Client: The target is a tail assembly chaperone from Phyllobacteriaceae: MTIKLGSLAADLTKEREGEWIEPKEWPGLNPDKPLDMMPLPGVSFHVRSTNYPPYVTARQTALEDMKKDYPDDKVPPEVAARIEGQLAVEHLLLGWKGFDIEYSAQAVKTILAAEEHRVLRTMIYWCAGRVGKRQVEFVSDATKNSEAPSAGK

The starting minibinder is: MRRRRRRRKEFLRRLVRFFADADLPELRSFFRFFDYPGPDFRREFIREYAKAFGAPRAEALEEALRKLP

This is the structural model for those sequences.
């Protein structure tokens, strides 16, 4: 069994232009069943990767600025929400499906900076961390005995 | 019955895998707002996380979560 080396490579086009990612489920959304993953049918995000260089640079600058403004690391929740939201709007989020509010660049600027949309922000960053992953590919050769004892069925 | 304890451990393992590619800020954000009572859940998650990804990575996570309420 031989792996195609290129199948391990990051997909830089998807990282920079974005990819539609479906989270499919999310933990803890049902307060009556906190140990359940709730299915999210129809929910998807068009996002760039958290490895996207302009995002990486902007995040680093924002962290340095927050350290200057809050050297004890006690960042107010509303400030953290604004910074995390602005970074996502500017560098990561390109679209969404599955919500009662249609995606627009104007709407998401307000929504993603709002303190109360912490779950939505976390979902977006989770999806952005999954962008550009390739399926591992193998050299397509018929191994003579690759099947179990069923002899090549 | 012991069904709840077994289900809790299974959920923790599933959650650890669900966040396998998450960086520390993403995990910190999740645990800041995850509405599940008790500090035991975080400690149990870190234990399962260490089994999945090794002690050094789990120690970094534990440090990142220490400042949370």
């Amino acid at each position: 069994m031989t792996i195609k080396l290129g199948s391990l490579a990051a997909d830089l086009t998807k990282e920079r232009e974005g990819e539609w990612i479906e989270p499919k489920e999310w933990p803890g959304l049902n307060p009556d069943k906190p140990l359940d993953m709730m299915p999210l049918p129809g929910v998807s995000f068009h996002v760039r990767s958290t490895n996207y260089p302009p995002y990486v640079t902007a995040r680093q600058t924002a962290l340095e600025d927050m350290k200057k403004d809050y050297p004890d690391d006690k960042v107010p929740p509303e400030v953290a929400a604004r910074i995390e939201g602005q970074l996502a709007v500017e560098h990561l989020l390109l679209g969404w499906k599955g919500f009662d509010i249609e995606y627009s660049a104007q709407a998401v600027k307000t929504i993603l900076a709002a303190e109360e949309h912490r779950v939505l922000r976390t979902m977006i960053y989770w999806c952005a961390g999954r962008v550009g992953k390739r399926q591992v590919e193998f050299v397509s050769d018929a191994t003579k005995n690759s099947e179990a004892p069923s002899a090549g069925k | 019955m012991r069904r709840r304890r077994r289900r809790r451990k299974e959920f923790l393992r599933r959650l650890v895998r669900f966040f396998a590619d998450a960086d520390l800020p993403e995990l910190r954000s999740f645990f800041r707002f995850f509405d599940y009572p008790g500090p035991d859940f975080r400690r149990e998650f870190i234990r399962e996380y260490a089994k999945a990804f090794g002690a050094p990575r789990a120690e970094a996570l534990e440090e990142a979560l220490r400042k949370l309420p």

Consultant: Structures and outcomes alike are computed here, so each verdict rests on a predicted interface rather than an experiment.

Client: The first trial is L15→F, at a binder leucine resting on target P27. What happens?

Consultant: It underperforms the starting design badly in silico, and the binder can no longer be placed reliably. The space beside the proline may be too tight for a ring.

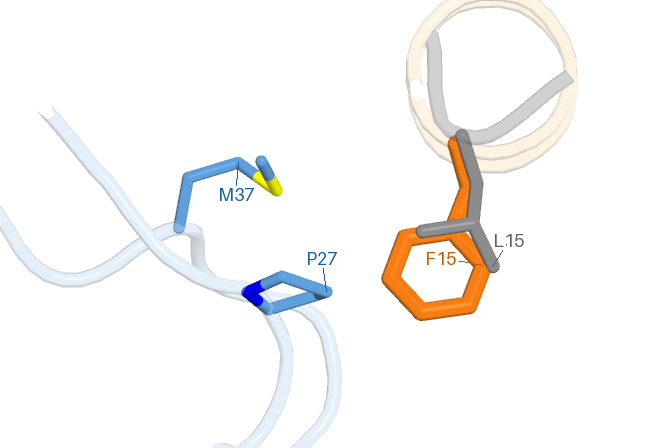
L15→F beside target P27 and M37, with the old side chain gray, the new one orange and target residues blue. These views use one predicted model apiece and draw its polar contacts as dashes; the text counts only contacts that most of the models share.

Client: What about D21→R with P25→I? The binder's loop aspartate forms a salt bridge with target K133, and its proline grazes target R59.

Consultant: The pair is expected to hurt greatly. No dependable complex emerges. Arginine may repel the lysine, though losing the proline could also disturb helix 2.

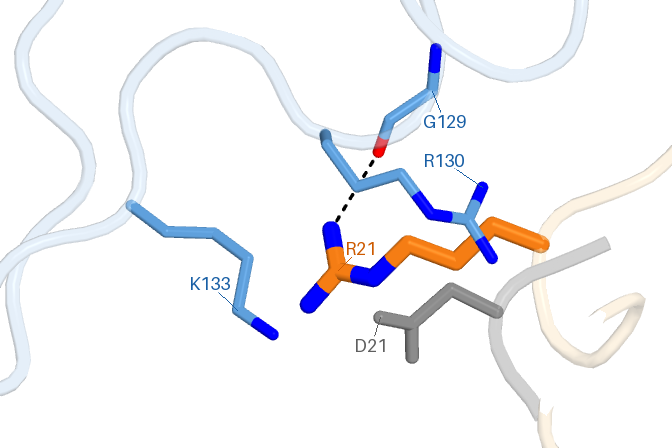
D21→R near target G129, R130 and K133.

Client: And R14→N with F30→H? Binder R14 pairs with target E25 and lies against M37, while binder F30 meets target P27.

Consultant: This variant underperforms by a wide margin in silico, leaving its position uncertain. Asparagine cannot keep the salt bridge and histidine is more polar than phenylalanine, so either could be responsible.

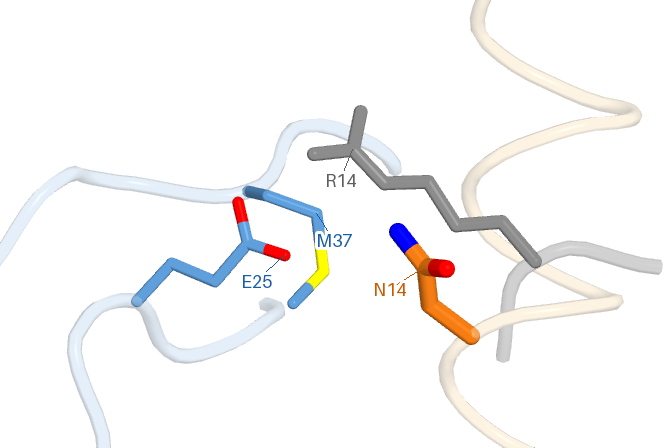
R14→N with target E25 and M37.

Client: Suppose that arginine changes as R14→L, together with K67→H, at a helix 4 lysine paired with target D73?

Consultant: Expect that to hurt severely, so the starting design remains the template, the best so far. The docking is unresolved, plausibly because two salt bridges are removed at once.

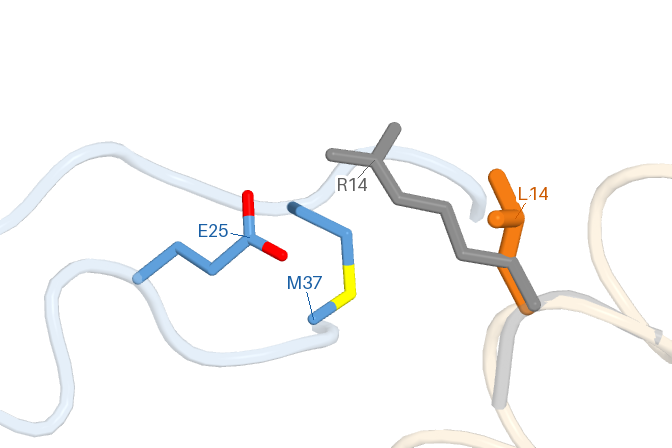
R14→L with target E25 and M37.

Client: Next come E26→W and P37→L in helix 2. The glutamate lies against target Y125, and the proline has no steady partner.

Consultant: Together they outperform the template in silico, and both carry forward. The binder shifts, setting its new tryptophan against target R59, L63, M66 and L87, while the leucine only brushes target L35. Binder L27 takes over the contact with target Y125. A large ring probably suits that mostly hydrophobic helical patch, although neither replacement is tested alone.

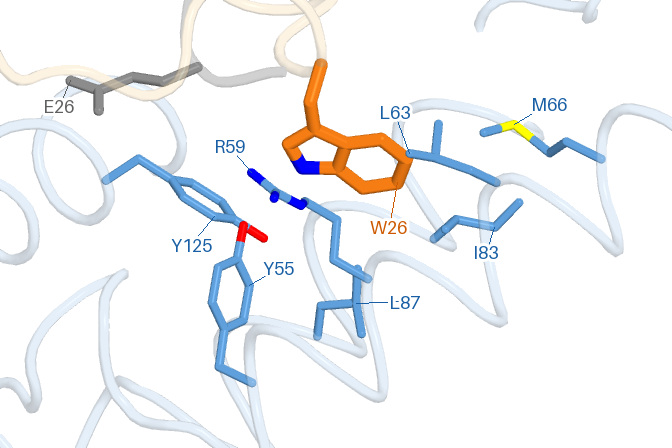
E26→W among target R59, L63, M66, L87 and Y125.

Client: On that template, how does R14→L fare with F30→Y? The arginine still meets target E25 and M37, and the phenylalanine now sits on target T122.

Consultant: They are expected to hurt considerably. Leucine keeps target M37 and tyrosine keeps T122, but the bridge to E25 disappears, and binder L27 and R28 lose contacts. The missing charge is a reasonable suspect, though the added hydroxyl may matter too.

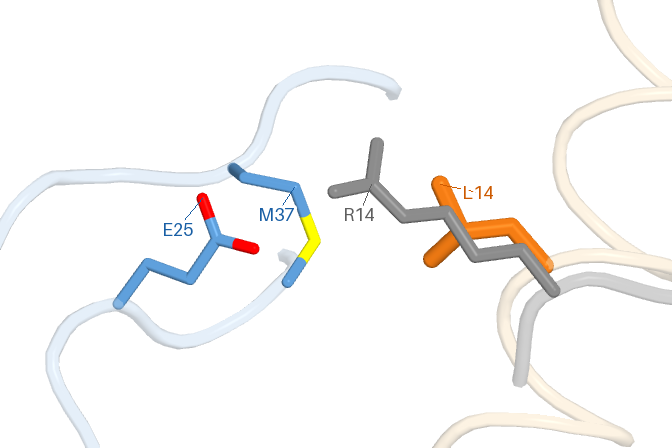
R14→L next to target E25 and M37.

Client: What of F11→L with K67→R? Binder F11 covers target P27 and L35, and binder K67 leans on target D73.

Consultant: In silico, the combination underperforms heavily. It has no trustworthy placement. Leucine may cover the target loop less well than a flat ring, but its effect cannot be separated from the arginine's.

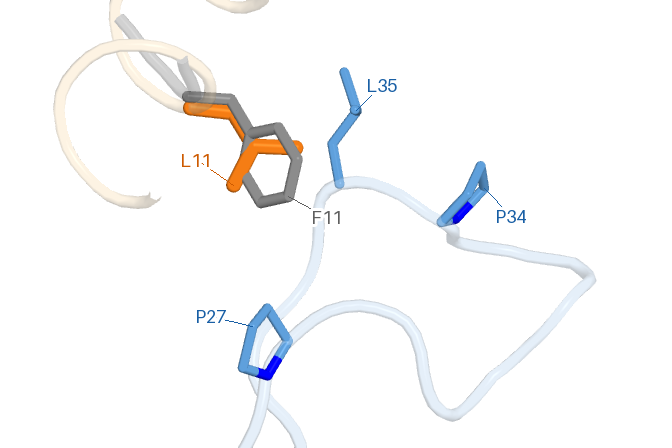
F11→L beside target P27, P34 and L35.

Client: Then there is F33→D, where the binder's ring touches target W26, P27 and V119.

Consultant: That replacement is expected to help, and it joins the template. The binder moves again, its F11 gaining target M37 and its F18 gaining target E25, while some other contacts go. The aspartate lands near target E84, a like charge, so its own contacts do not explain the gain.

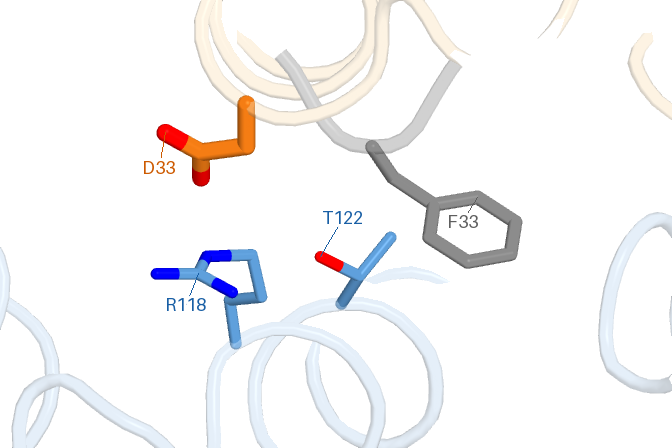
F33→D with target R118 and T122.

Client: How about A22→T, at a binder loop residue with no lasting target contact?

Consultant: It outperforms the template in silico and is kept. Threonine only skims target W126, but the binder resettles: its F18 and F19 gain target P27, F19 also gains target W26, and its D21 loses a bridge to target R130. The benefit may be indirect, through the shape of the loop.

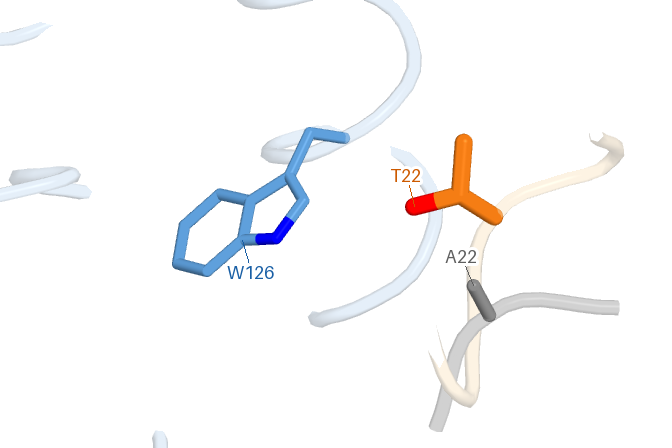
A22→T near target W126.

Client: What does F18→S do? This helix 1 residue touches target E25, W26, P27, M37 and W126, with a backbone hydrogen bond to the last.

Consultant: It is expected to hurt a great deal. The prediction settles on no clear arrangement, probably because serine is too small and polar to fill that site.

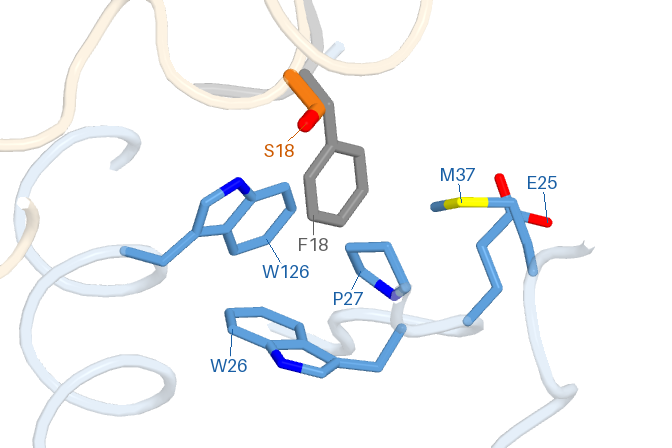
F18→S among target E25, W26, P27, M37 and W126.

Client: And F30→W, where the binder's phenylalanine lies against target W26 and T122?

Consultant: The variant underperforms sharply in silico. Tryptophan contacts target W26 and P27 and hydrogen bonds to the P27 backbone, but the binder shifts, and its own D23 and W26 lose target R59. The larger ring seems to cost more elsewhere than it gains locally.

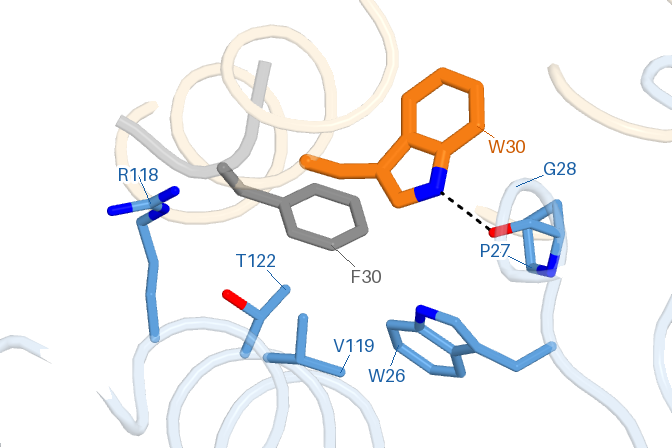
F30→W near target W26, P27 and T122.

Client: What about F18→H, at the binder ring that spans target E25, W26, P27, M37 and W126?

Consultant: It comes out about level in silico, so the template keeps phenylalanine. Histidine retains all those partners except E25, and the backbone hydrogen bond survives. Set beside serine, this suggests that the site needs a flat ring and tolerates some polarity.

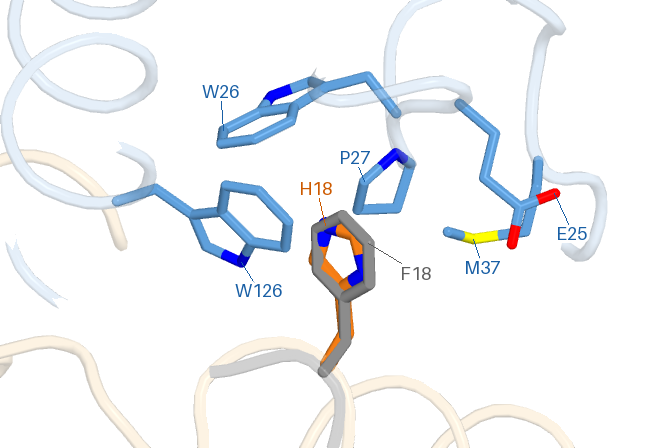
F18→H among target E25, W26, P27, M37 and W126.

Client: How do L15→A and K67→R do together? The leucine touches target P27, and the lysine forms a salt bridge with target D73.

Consultant: They are expected to hurt. Arginine preserves the bridge, whereas alanine no longer reaches the proline, making the shortened side chain the likelier cause.

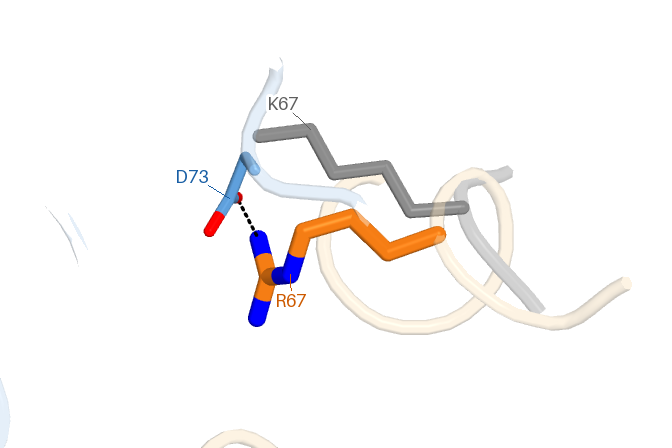
K67→R beside target D73.

Client: Consider Y36→E. The binder's tyrosine lies along target G28, P31 and P34 and hydrogen bonds to the P34 backbone.

Consultant: That underperforms the template by a long way in silico. Glutamate still meets both prolines but loses the glycine and the hydrogen bond, and binder W26 parts from target R59 and M66. A charged group is probably a poor match for this proline-rich loop.

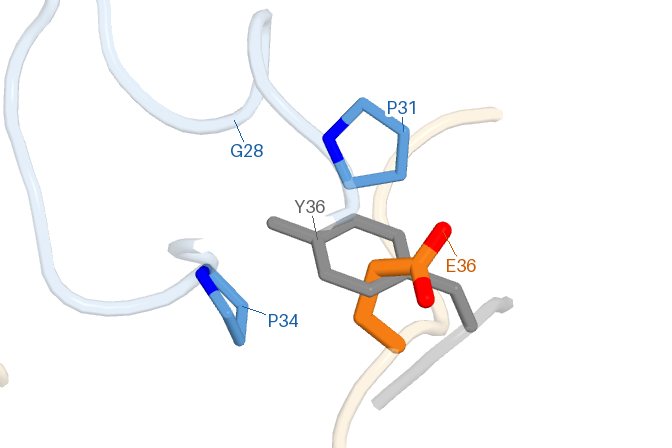
Y36→E with target G28, P31 and P34.

Client: What happens with L15→N alone, at the leucine facing target P27?

Consultant: It is expected to hurt markedly, and no reliable binding geometry is found. Asparagine is near leucine in size, so its polarity is the probable trouble.

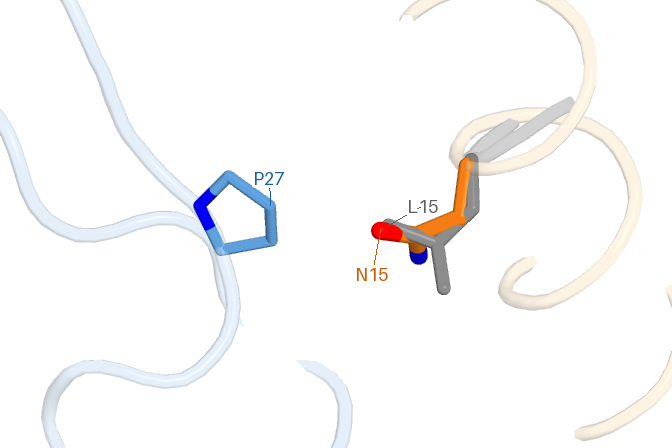
L15→N beside target P27.

Client: And Y36→L, exchanging the tyrosine on target G28, P31 and P34 for an aliphatic side chain?

Consultant: Leucine underperforms greatly in silico. It makes only glancing contact with the prolines, and binder R28 loses its salt bridge to target D73. Given the glutamate result too, this position appears to need tyrosine's broad ring, its hydroxyl or both.

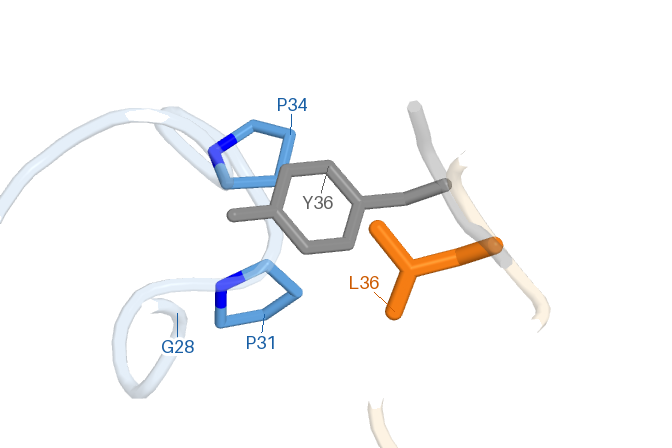
Y36→L with target G28, P31 and P34.

Client: What about L15→A with A55→E? The leucine sits on target P27, and the helix 4 alanine has no regular target partner.

Consultant: This pair underperforms in silico. Neither new residue holds a target contact, and binder Y36 loses its hydrogen bond to target P34 while gaining one to G28. Both trials containing L15→A lose ground, which points toward that replacement without isolating it.

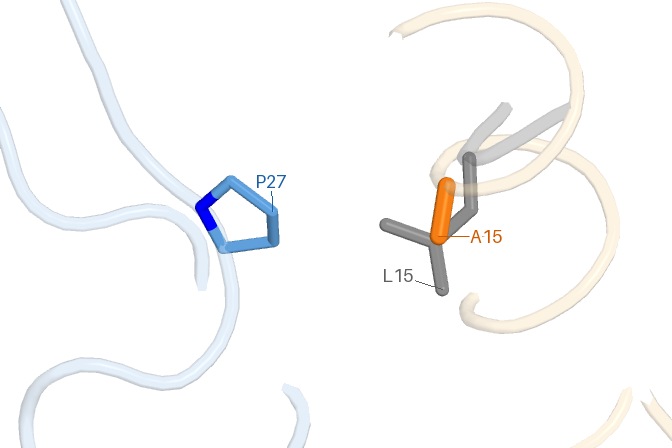
L15→A beside target P27.

Client: Which design is best overall?

Consultant: The template carrying A22→T, E26→W, F33→D and P37→L, which far outperforms the start in silico and has a confidently predicted interface: MRRRRRRRKEFLRRLVRFFADTDLPWLRSFFRDFDYLGPDFRREFIREYAKAFGAPRAEALEEALRKLP

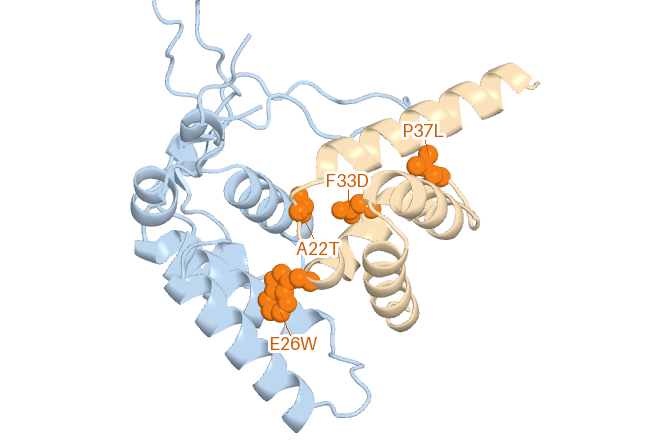
The final complex, with the target pale blue, the binder pale orange and the side chains from A22→T, E26→W, F33→D and P37→L as orange spheres.

Client: So what does this target want from a binder?

Consultant: The predictions favor a closely fitted hydrophobic face around target W26, P27 and W126, supplied by binder F11, L15, F18 and F19. Leucine does best among the residues tried at position 15, and position 18 takes phenylalanine or histidine. On helix 2, they favor tyrosine at 36 for the target's proline-rich loop, phenylalanine at 30, and probably tryptophan at 26 for the patch around target L63, M66 and L87.

Complementary charges surround this core. In the final model, binder R14 pairs with target E25, D21 with K133, D23 with R59, D33 with R118, and both R28 and K67 with D73, though no trial isolates the worth of any one bridge. The predictions argue against a bulkier, smaller or polar residue at binder position 15, serine at 18, extra bulk at 30, and glutamate or leucine at 36. Less certainly, since those replacements come in pairs, they discourage giving up the ring at 11 or the charges at 14 and 21.